# Tuning a minibinder against a DUF86 domain-containing protein

The target is a DUF86 domain-containing protein from Bacillota.

Target sequence: MVNKDVLRKKVQYIEANLEKLAYLKQLSSQEFIEDFRNIETAKHLLQVSIEAMLDISNHIIARNRWGTPDKSADSIRLLREKGYFSEAEEELFTKMIKFRNRVVDLYHDINEKEVYKILQENLQDFSRFLKSIAKNNFSNPQK

Starting binder sequence: GIRELRREAERRLRTGPDLELIAAVYYFAADHVYRQARRRGDEEEAREAAELMRFLYRVLEAQ

Computed backbone of the complex, before any changes:
Amino acid sequence: MVNKDVLRKKVQYIEANLEKLAYLKQLSSQEFIEDFRNIETAKHLLQVSIEAMLDISNHIIARNRWGTPDKSADSIRLLREKGYFSEAEEELFTKMIKFRNRVVDLYHDINEKEVYKILQENLQDFSRFLKSIAKNNFSNPQK
Amino acid sequence: GIRELRREAERRLRTGPDLELIAAVYYFAADHVYRQARRRGDEEEAREAAELMRFLYRVLEAQ
């Protein structure tokens, strides 16, 4: 049975991080780049927010006994197969995971312009993930 | 309480740009209130929380 308090706390964590990322989004490109703390903060908050998405996904899979995924992208695919996500959403969330892997493995190769573009274009992807989790929780309240 | 939570959710849905985020966040918060109210036997609070959850679900469906 899915522990809904775990889900709630992870959702709140992602929201808090998104509020901070939204502050950084409001900076101009020049303002963002001029202070290394903006770039480092954005990379960190993106990383830990994507990790929280994975934690939610793995929690749901484990509590439903839907397998033991070997890779993070496998968790997203399994949830798509169970009706949580469309194929388009699976592709989108898989791209987020690939970005997180680059941050972890190749931290210094992620440049500030790429991070700024993500802030401008992709923060709503987190909201879409959370929408899908919430809708499935409503449809299956006791699971 | 649930009445404060409802007021806050409605305010943010009216003023905020990201309806999906707001509805999801407050849905889980309302679910928490619902479960705690059921545990305490507070039927009125549980009913109000369930109504908020249904409202937020409809917001999510519209997206």

All structures and binding outcomes described here are computed, not measured.

## Mutant 1: R12H, A29K, Y57A

The mutant carrying R12H, A29K and Y57A is predicted to bind worse than the template, meaning the best design so far, here the starting binder. In the template, Arg12 forms salt bridges with target Glu15 and Glu19, Ala29 grazes target Arg8, and Tyr57 rests against target Lys135 and Phe138. The mutant cannot be placed reliably, so lost charge pairing and lost aromatic surface are only possible causes.

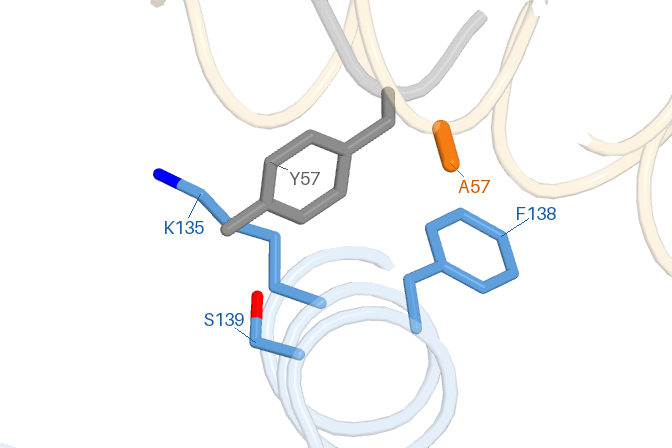
Y57A near target Lys135, Phe138 and Ser139, with the old side chain gray, the new one orange and target residues blue. The close-ups each come from a single predicted structure, whose polar contacts are dashed; the text follows the consensus of the predictions, so the two can differ.

## Mutant 2: Y57W

Introduced into the starting binder, Y57W is a predicted setback for binding. Tryptophan offers a larger ring system where tyrosine meets target Lys135 and Phe138, but no dependable bound arrangement emerges, leaving the loss unexplained. The template is unchanged.

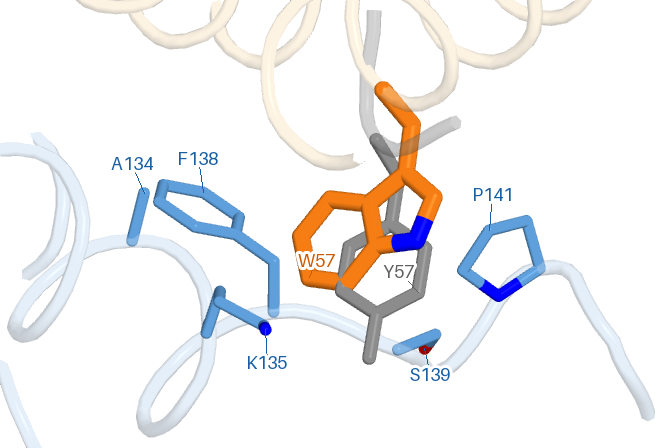
Y57W near target Lys135, Phe138 and Pro141.

## Mutant 3: E20K, L21Q, L60M

In the presence of E20K, L21Q and L60M, modelled binding appears diminished. The template's Glu20 pairs with target Lys131, Leu21 lies against target Glu15 and Leu18, and Leu60 meets target Lys131 and Lys135. Facing a lysine with another lysine could be costly, as could making a packed leucine polar, but the mutant's placement is too uncertain to tell. None of the replacements is kept.

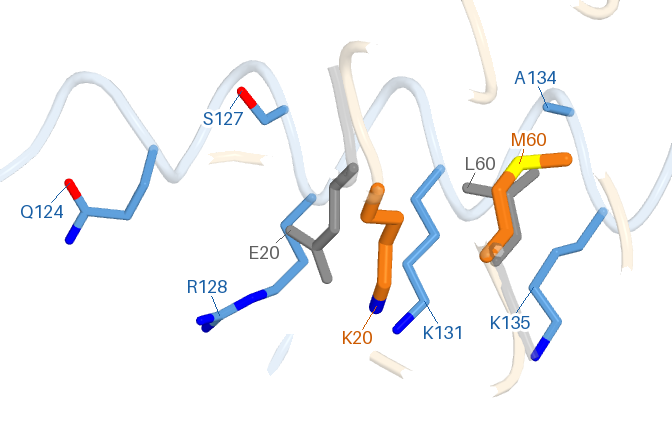
E20K and L60M, laid onto the template's pose, near target Ser127, Lys131 and Lys135.

## Mutant 4: A29N

A29N is predicted to outperform the template by a wide margin. Ala29, on the binder's second helix, only brushes target Arg8, whereas Asn29 makes a hydrogen bond to target Gln12. Both side chains end in amides, which can donate and accept hydrogen bonds, so the gain plausibly comes from giving an underused position a matching polar partner. This mutant becomes the template.

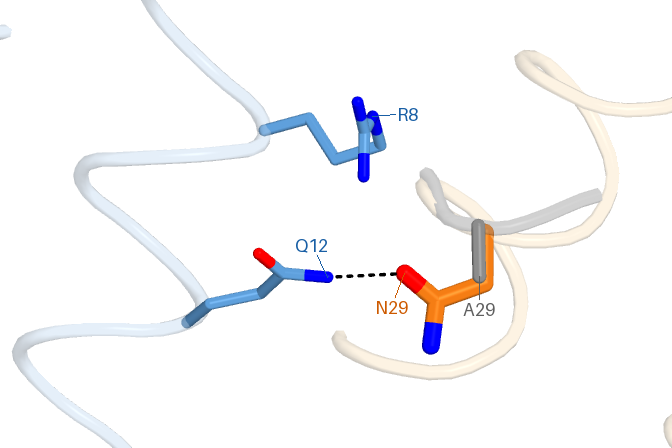
A29N beside target Arg8 and Gln12.

## Mutant 5: H32Y

Against the new template, H32Y is computed to be about equivalent. Binder His32 leans on target Arg8 and hydrogen-bonds to target Asp5. Tyrosine keeps the packing and loses the bond, while binder Asp31 gains a salt bridge to target Lys4 and binder Arg35 no longer sits close to the like charge of Arg8. These effects may cancel, and the template keeps His32.

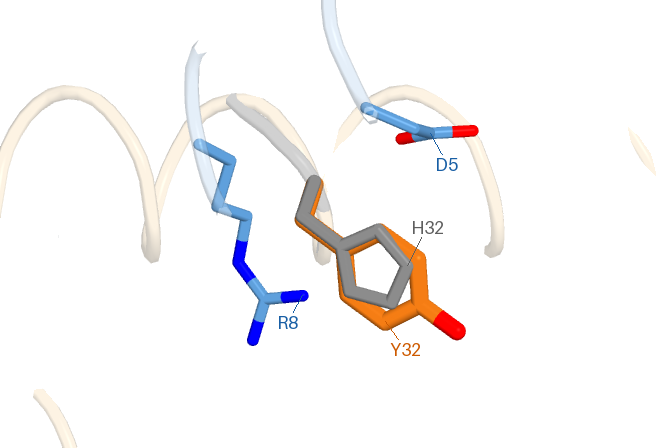
H32Y beside target Asp5 and Arg8.

## Mutant 6: F28L

Placed in the template, F28L sets predicted binding back. Phe28, in the middle of the second helix, nestles among target Leu7, Arg8, Val11, Ile133 and Ala134. Leucine gives up Ile133 and Ala134 for target Phe138, and binder Leu21 and Ala24 lose target Leu18 and Leu130, respectively. New contacts around target Ser139 and Pro141 apparently fail to compensate. The broad ring, which is retained, probably seats the helix better on this largely nonpolar patch.

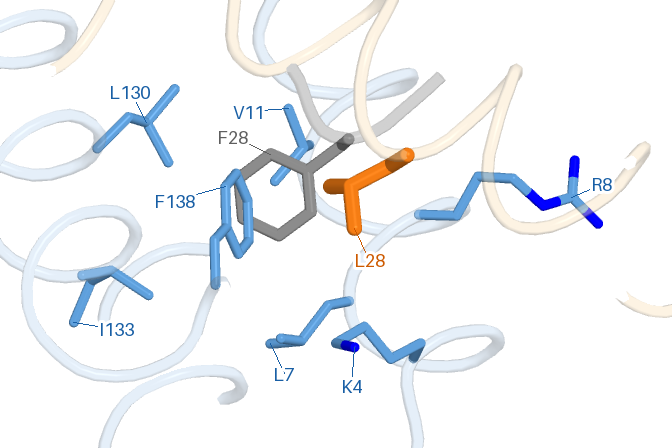
F28L among target Leu7, Arg8, Val11, Ile133 and Phe138.

## Mutant 7: L21H

With L21H present, computed binding appears greatly diminished. Binder Leu21 contacts target Glu15 and Leu18. Histidine leaves Leu18 for target Leu130 and Ser127, hydrogen-bonding to the serine, while binder Asp18 loses its own bond to that residue. A polar ring seems a poor substitute beside Leu18, and it may also compete with Asp18 for a partner. Leu21 stays.

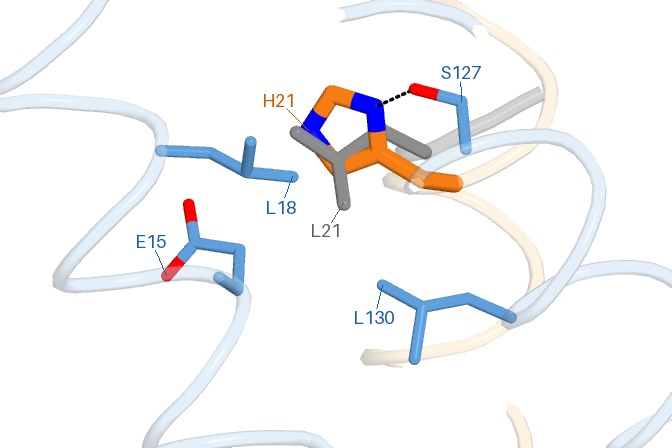
L21H among target Glu15, Leu18, Ser127 and Leu130.

## Mutant 8: D18S, R54H, L60F

The set D18S, R54H and L60F is predicted to underperform the template badly. In the binder's loop, the shorter Ser18 loses the hydrogen bond that aspartate makes to target Ser127. Position 54 has no lasting contact before or after. Phe60 reaches target Ala134 and Phe138 but gives up leucine's contact with target Lys135 and its backbone hydrogen bond to target Lys131. The blame cannot be divided among the replacements, and all are dropped.

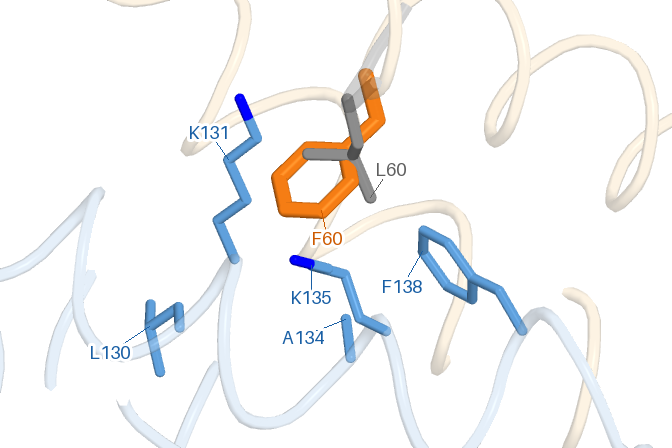
L60F near target Lys131, Ala134, Lys135 and Phe138.

## Mutant 9: Y27L, F28L, H32I

Compared with the template, the mutant with Y27L, F28L and H32I is predicted to bind far worse. Leu27 still meets target Ala134 and Phe138, but Leu28 loses target Leu7 and Arg8, and Ile32 cannot form histidine's hydrogen bond to target Asp5. The binder shifts, breaking the bonds from its Asp18 to target Ser127 and from its Asn29 to target Gln12. Together, the rings may hold the helix where its polar groups find their partners. The template stands.

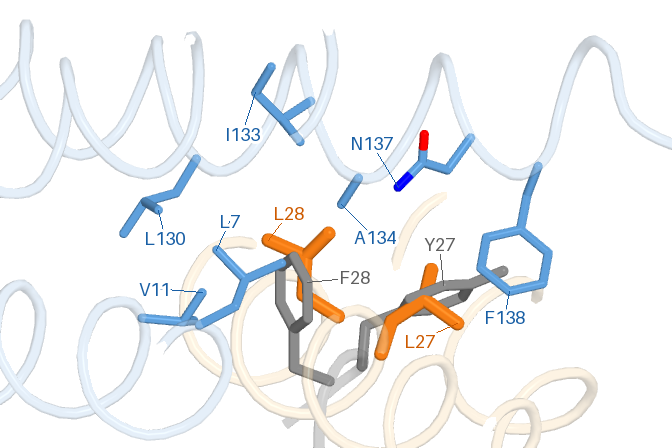
F28L and Y27L near target Val11, Ile133, Ala134 and Phe138.

## Mutant 10: H32E, R35E, Y57R

Introduced together, H32E, R35E and Y57R are a setback for modelled binding. Glu32 and Glu35 form salt bridges with target Arg8 and Lys4, respectively. However, target Asp5 loses its partners, binder His32 and Arg35, and now faces the negative Glu32. Binder position 57 also moves from target Lys135 to Phe138. On a surface of mixed charge, attracting one residue can mean repelling its neighbour, which may contribute here. The set is discarded.

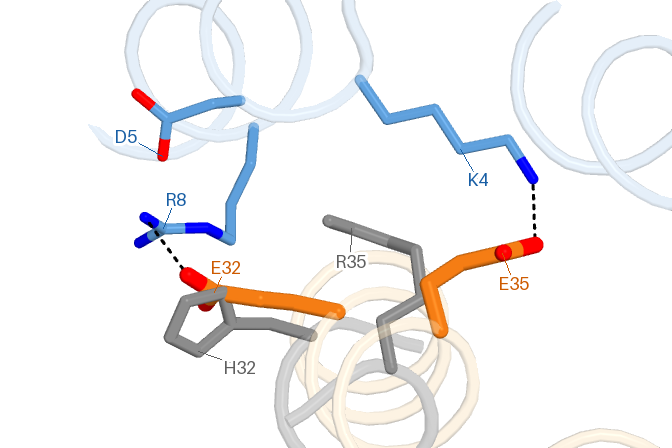
H32E and R35E beside target Lys4, Asp5 and Arg8.

## Mutant 11: Q63Y

In the presence of Q63Y, predicted binding appears reduced. Gln63, the binder's last residue, makes only glancing contact with target Lys131, while Tyr63 forms a backbone hydrogen bond to it. The contacts do not account for the decline, and glutamine remains.

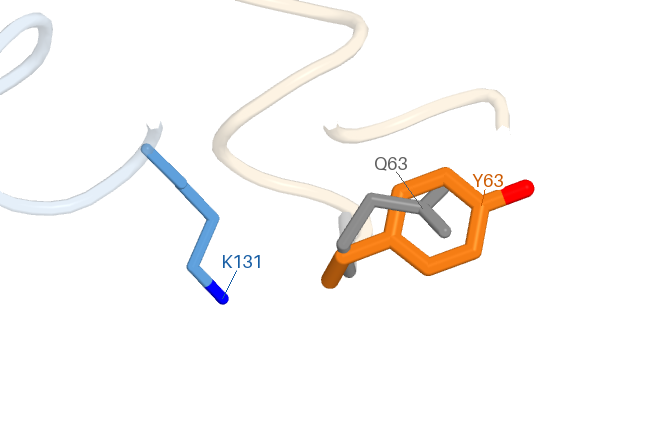
Q63Y beside target Lys131.

## Mutant 12: D18E

D18E is computed to fall far short of the template. Glutamate preserves the charge and adds just a methylene group, yet the hydrogen bond from this binder loop to target Ser127 dwindles to a marginal contact. Serine also loses that bond in mutant 8, suggesting that the reach and geometry of aspartate matter. Asp18 is kept.

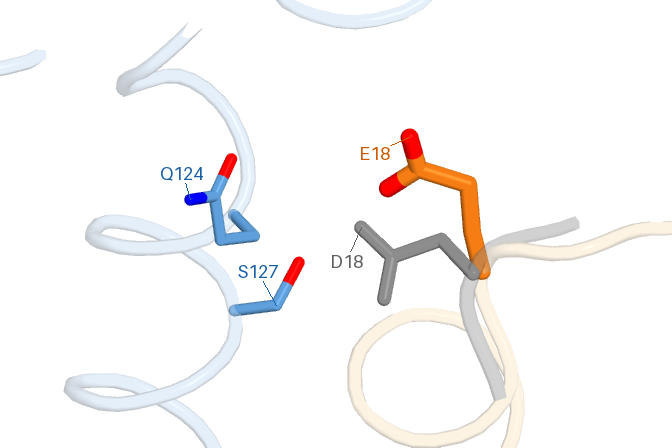
D18E near target Gln124 and Ser127.

## Mutant 13: F28Y, R35M, Y57E

Relative to the template, the combination of F28Y, R35M and Y57E is predicted to be much worse. It adds a hydroxyl to the ring beside target Leu7 and Val11, removes the charge that pairs with target Asp5, and replaces the ring lying on target Lys135. Any of these could hurt, but there is no trustworthy bound model to show which does. The template carries on.

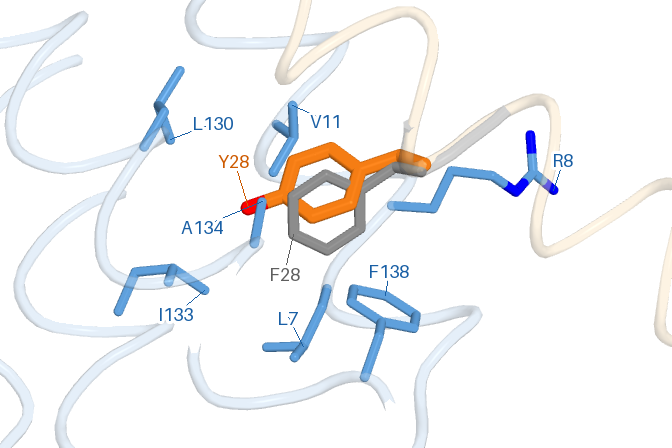
F28Y, laid onto the template's pose, among target Leu7, Val11, Ile133 and Ala134.

## Mutant 14: F28H, R35Q, L60F

Built into this binder, F28H, R35Q and L60F are a large predicted setback. Histidine makes the ring facing target Leu7 and Val11 polar, glutamine cannot keep the salt bridge to target Asp5, and phenylalanine adds bulk by target Lys131 and Lys135. The mutant finds no convincing position on the target, so these remain chemical suspicions, and nothing is carried forward.

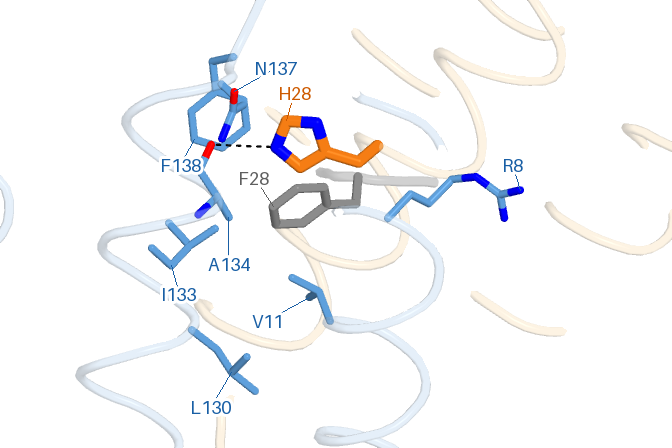
F28H near target Arg8, Val11, Ile133 and Ala134.

## Mutant 15: Y57L

With Y57L in place, modelled binding appears weaker. On the binder's third helix, leucine touches target Lys135 as tyrosine does, but binder Tyr27 loses its contact with target Phe138. The effect may therefore be indirect, with position 57 influencing how nearby residues fit. The template retains Tyr57.

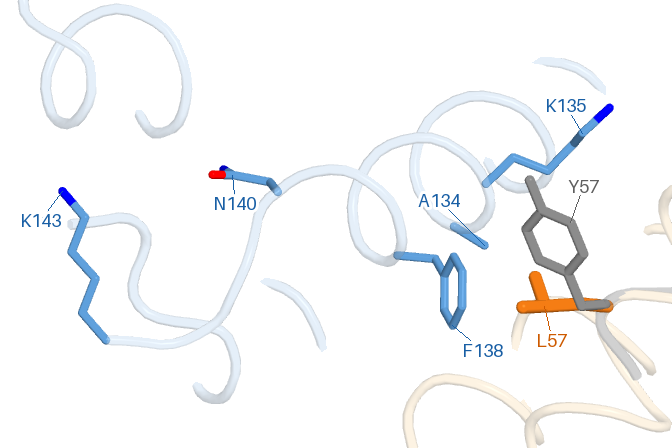
Y57L near target Ala134, Lys135 and Phe138.

## Mutant 16: A24V, H32Y, Y57W

The set A24V, H32Y and Y57W is predicted to outperform the template. Where Ala24 meets only target Leu130, Val24 also reaches Lys131 and Ala134. Tyr32 rests on target Asp5 and Arg8 without histidine's hydrogen bond, and Trp57 extends beyond target Lys135 to Ser139 and Asn140.

Alone, H32Y is roughly neutral in the predictions and Y57W is harmful, although the latter is tested on the starting binder. Valine filling spare room is thus an appealing explanation, but no mutant isolates it, and the replacements may depend on one another. All three enter the template.

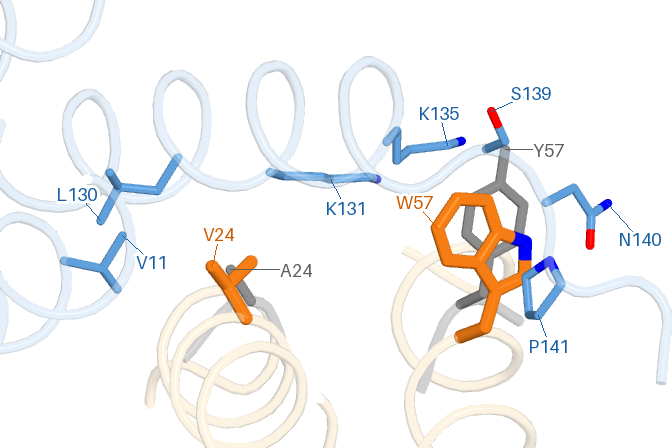
Y57W and A24V near target Leu130, Lys131, Lys135, Ser139 and Asn140.

## Mutant 17: R54K

Against this updated template, R54K is computed to be about equivalent. Binder Arg54 touches target Lys143, whereas lysine touches target Pro141 and Gln142. The charge is conserved, and exchanging contacts along the target's probably flexible tail seems to matter little. Arg54 stays.

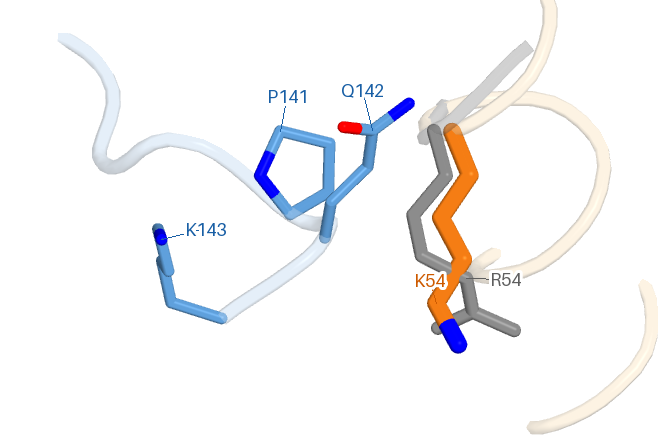
R54K beside target Pro141, Gln142 and Lys143.

## Mutant 18: E20I

Introduced near the start of the binder's second helix, E20I is a predicted improvement for binding. Glu20 lies against target Lys131 and forms a salt bridge with it. Isoleucine sacrifices the bridge but fits against both Lys131 and target Ser127. Exposed salt bridges often contribute little because water competes for the charges, and the hydrocarbon stem of lysine may be better served by a nonpolar neighbour. Ile20 joins the template.

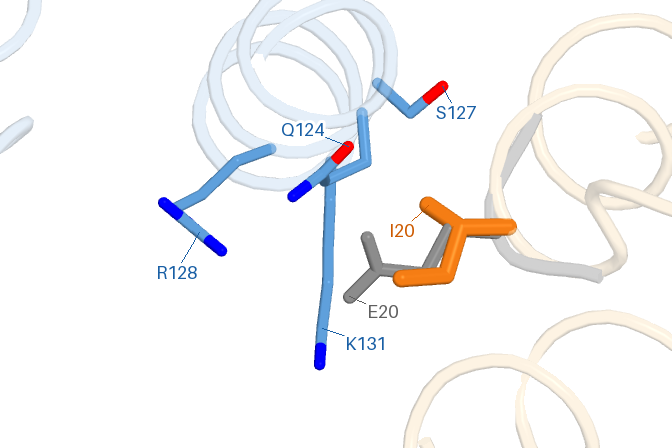
E20I near target Ser127, Arg128 and Lys131.

## Mutant 19: V25R, F28E, R35Q

In the presence of V25R, F28E and R35Q, computed binding appears diminished. Arg25 keeps valine's contact with target Glu15 and pairs with target Glu19, but binder Arg12 loses its salt bridges to both. Glu28 abandons target Leu7 and Val11 and sits near the like charge of Glu15. Gln35 exchanges the bridge to target Asp5 for a hydrogen bond to target Ser139, and binder Asn29 loses target Gln12. The new polar contacts seem not to repay these losses, and the template is unchanged.

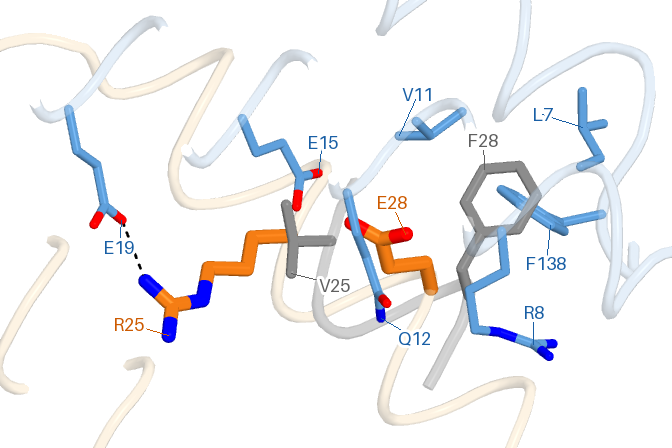
F28E and V25R near target Leu7, Val11, Glu15 and Glu19.

## The final design and what the target wants

The best design carries E20I, A24V, A29N, H32Y and Y57W. It is predicted to bind far better than the starting binder, and its interface is modelled with confidence.

Final binder sequence: GIRELRREAERRLRTGPDLILIAVVYYFNADYVYRQARRRGDEEEAREAAELMRFLWRVLEAQ

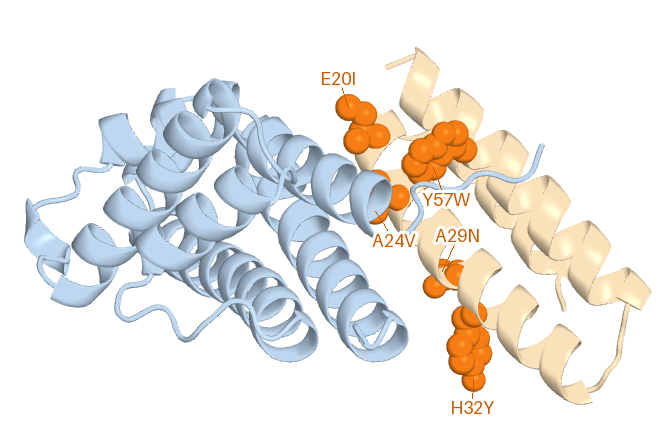
The whole final complex, with the target pale blue, the binder pale orange and side chains that differ from the start as orange spheres.

The predictions favor a binder whose second helix lays a nonpolar face across the target's helices. Phe28 sits at its centre, against target Leu7, Arg8, Val11 and Phe138, and Leu21 covers target Leu18. Branched side chains, Ile20 and Val24, suit the stretch from target Ser127 to Ala134. Aromatic residues line the flanks: Tyr27 and Trp57 meet target Phe138, while histidine or tyrosine at position 32 covers target Arg8. Support for Val24 and Trp57 comes only from a combined mutant.

Around this face, the predictions favor well-placed polar groups. Asn29, bonded to target Gln12, gives the largest computed gain, and Asp18 seems to have just the reach for target Ser127. Binder Arg12 pairs with target Glu15 and Glu19, Asp31 with target Lys4, and Arg35 with target Asp5, although none of these charged binder positions is tested alone.

The predictions argue against shrinking Phe28, putting histidine at position 21, lengthening Asp18, or using leucine at 57 or tyrosine at 63. Combinations that make position 28 more polar or remove Arg35 also fare poorly. Above all, they discourage adding a hydrogen bond or salt bridge at the expense of established packing and pairings.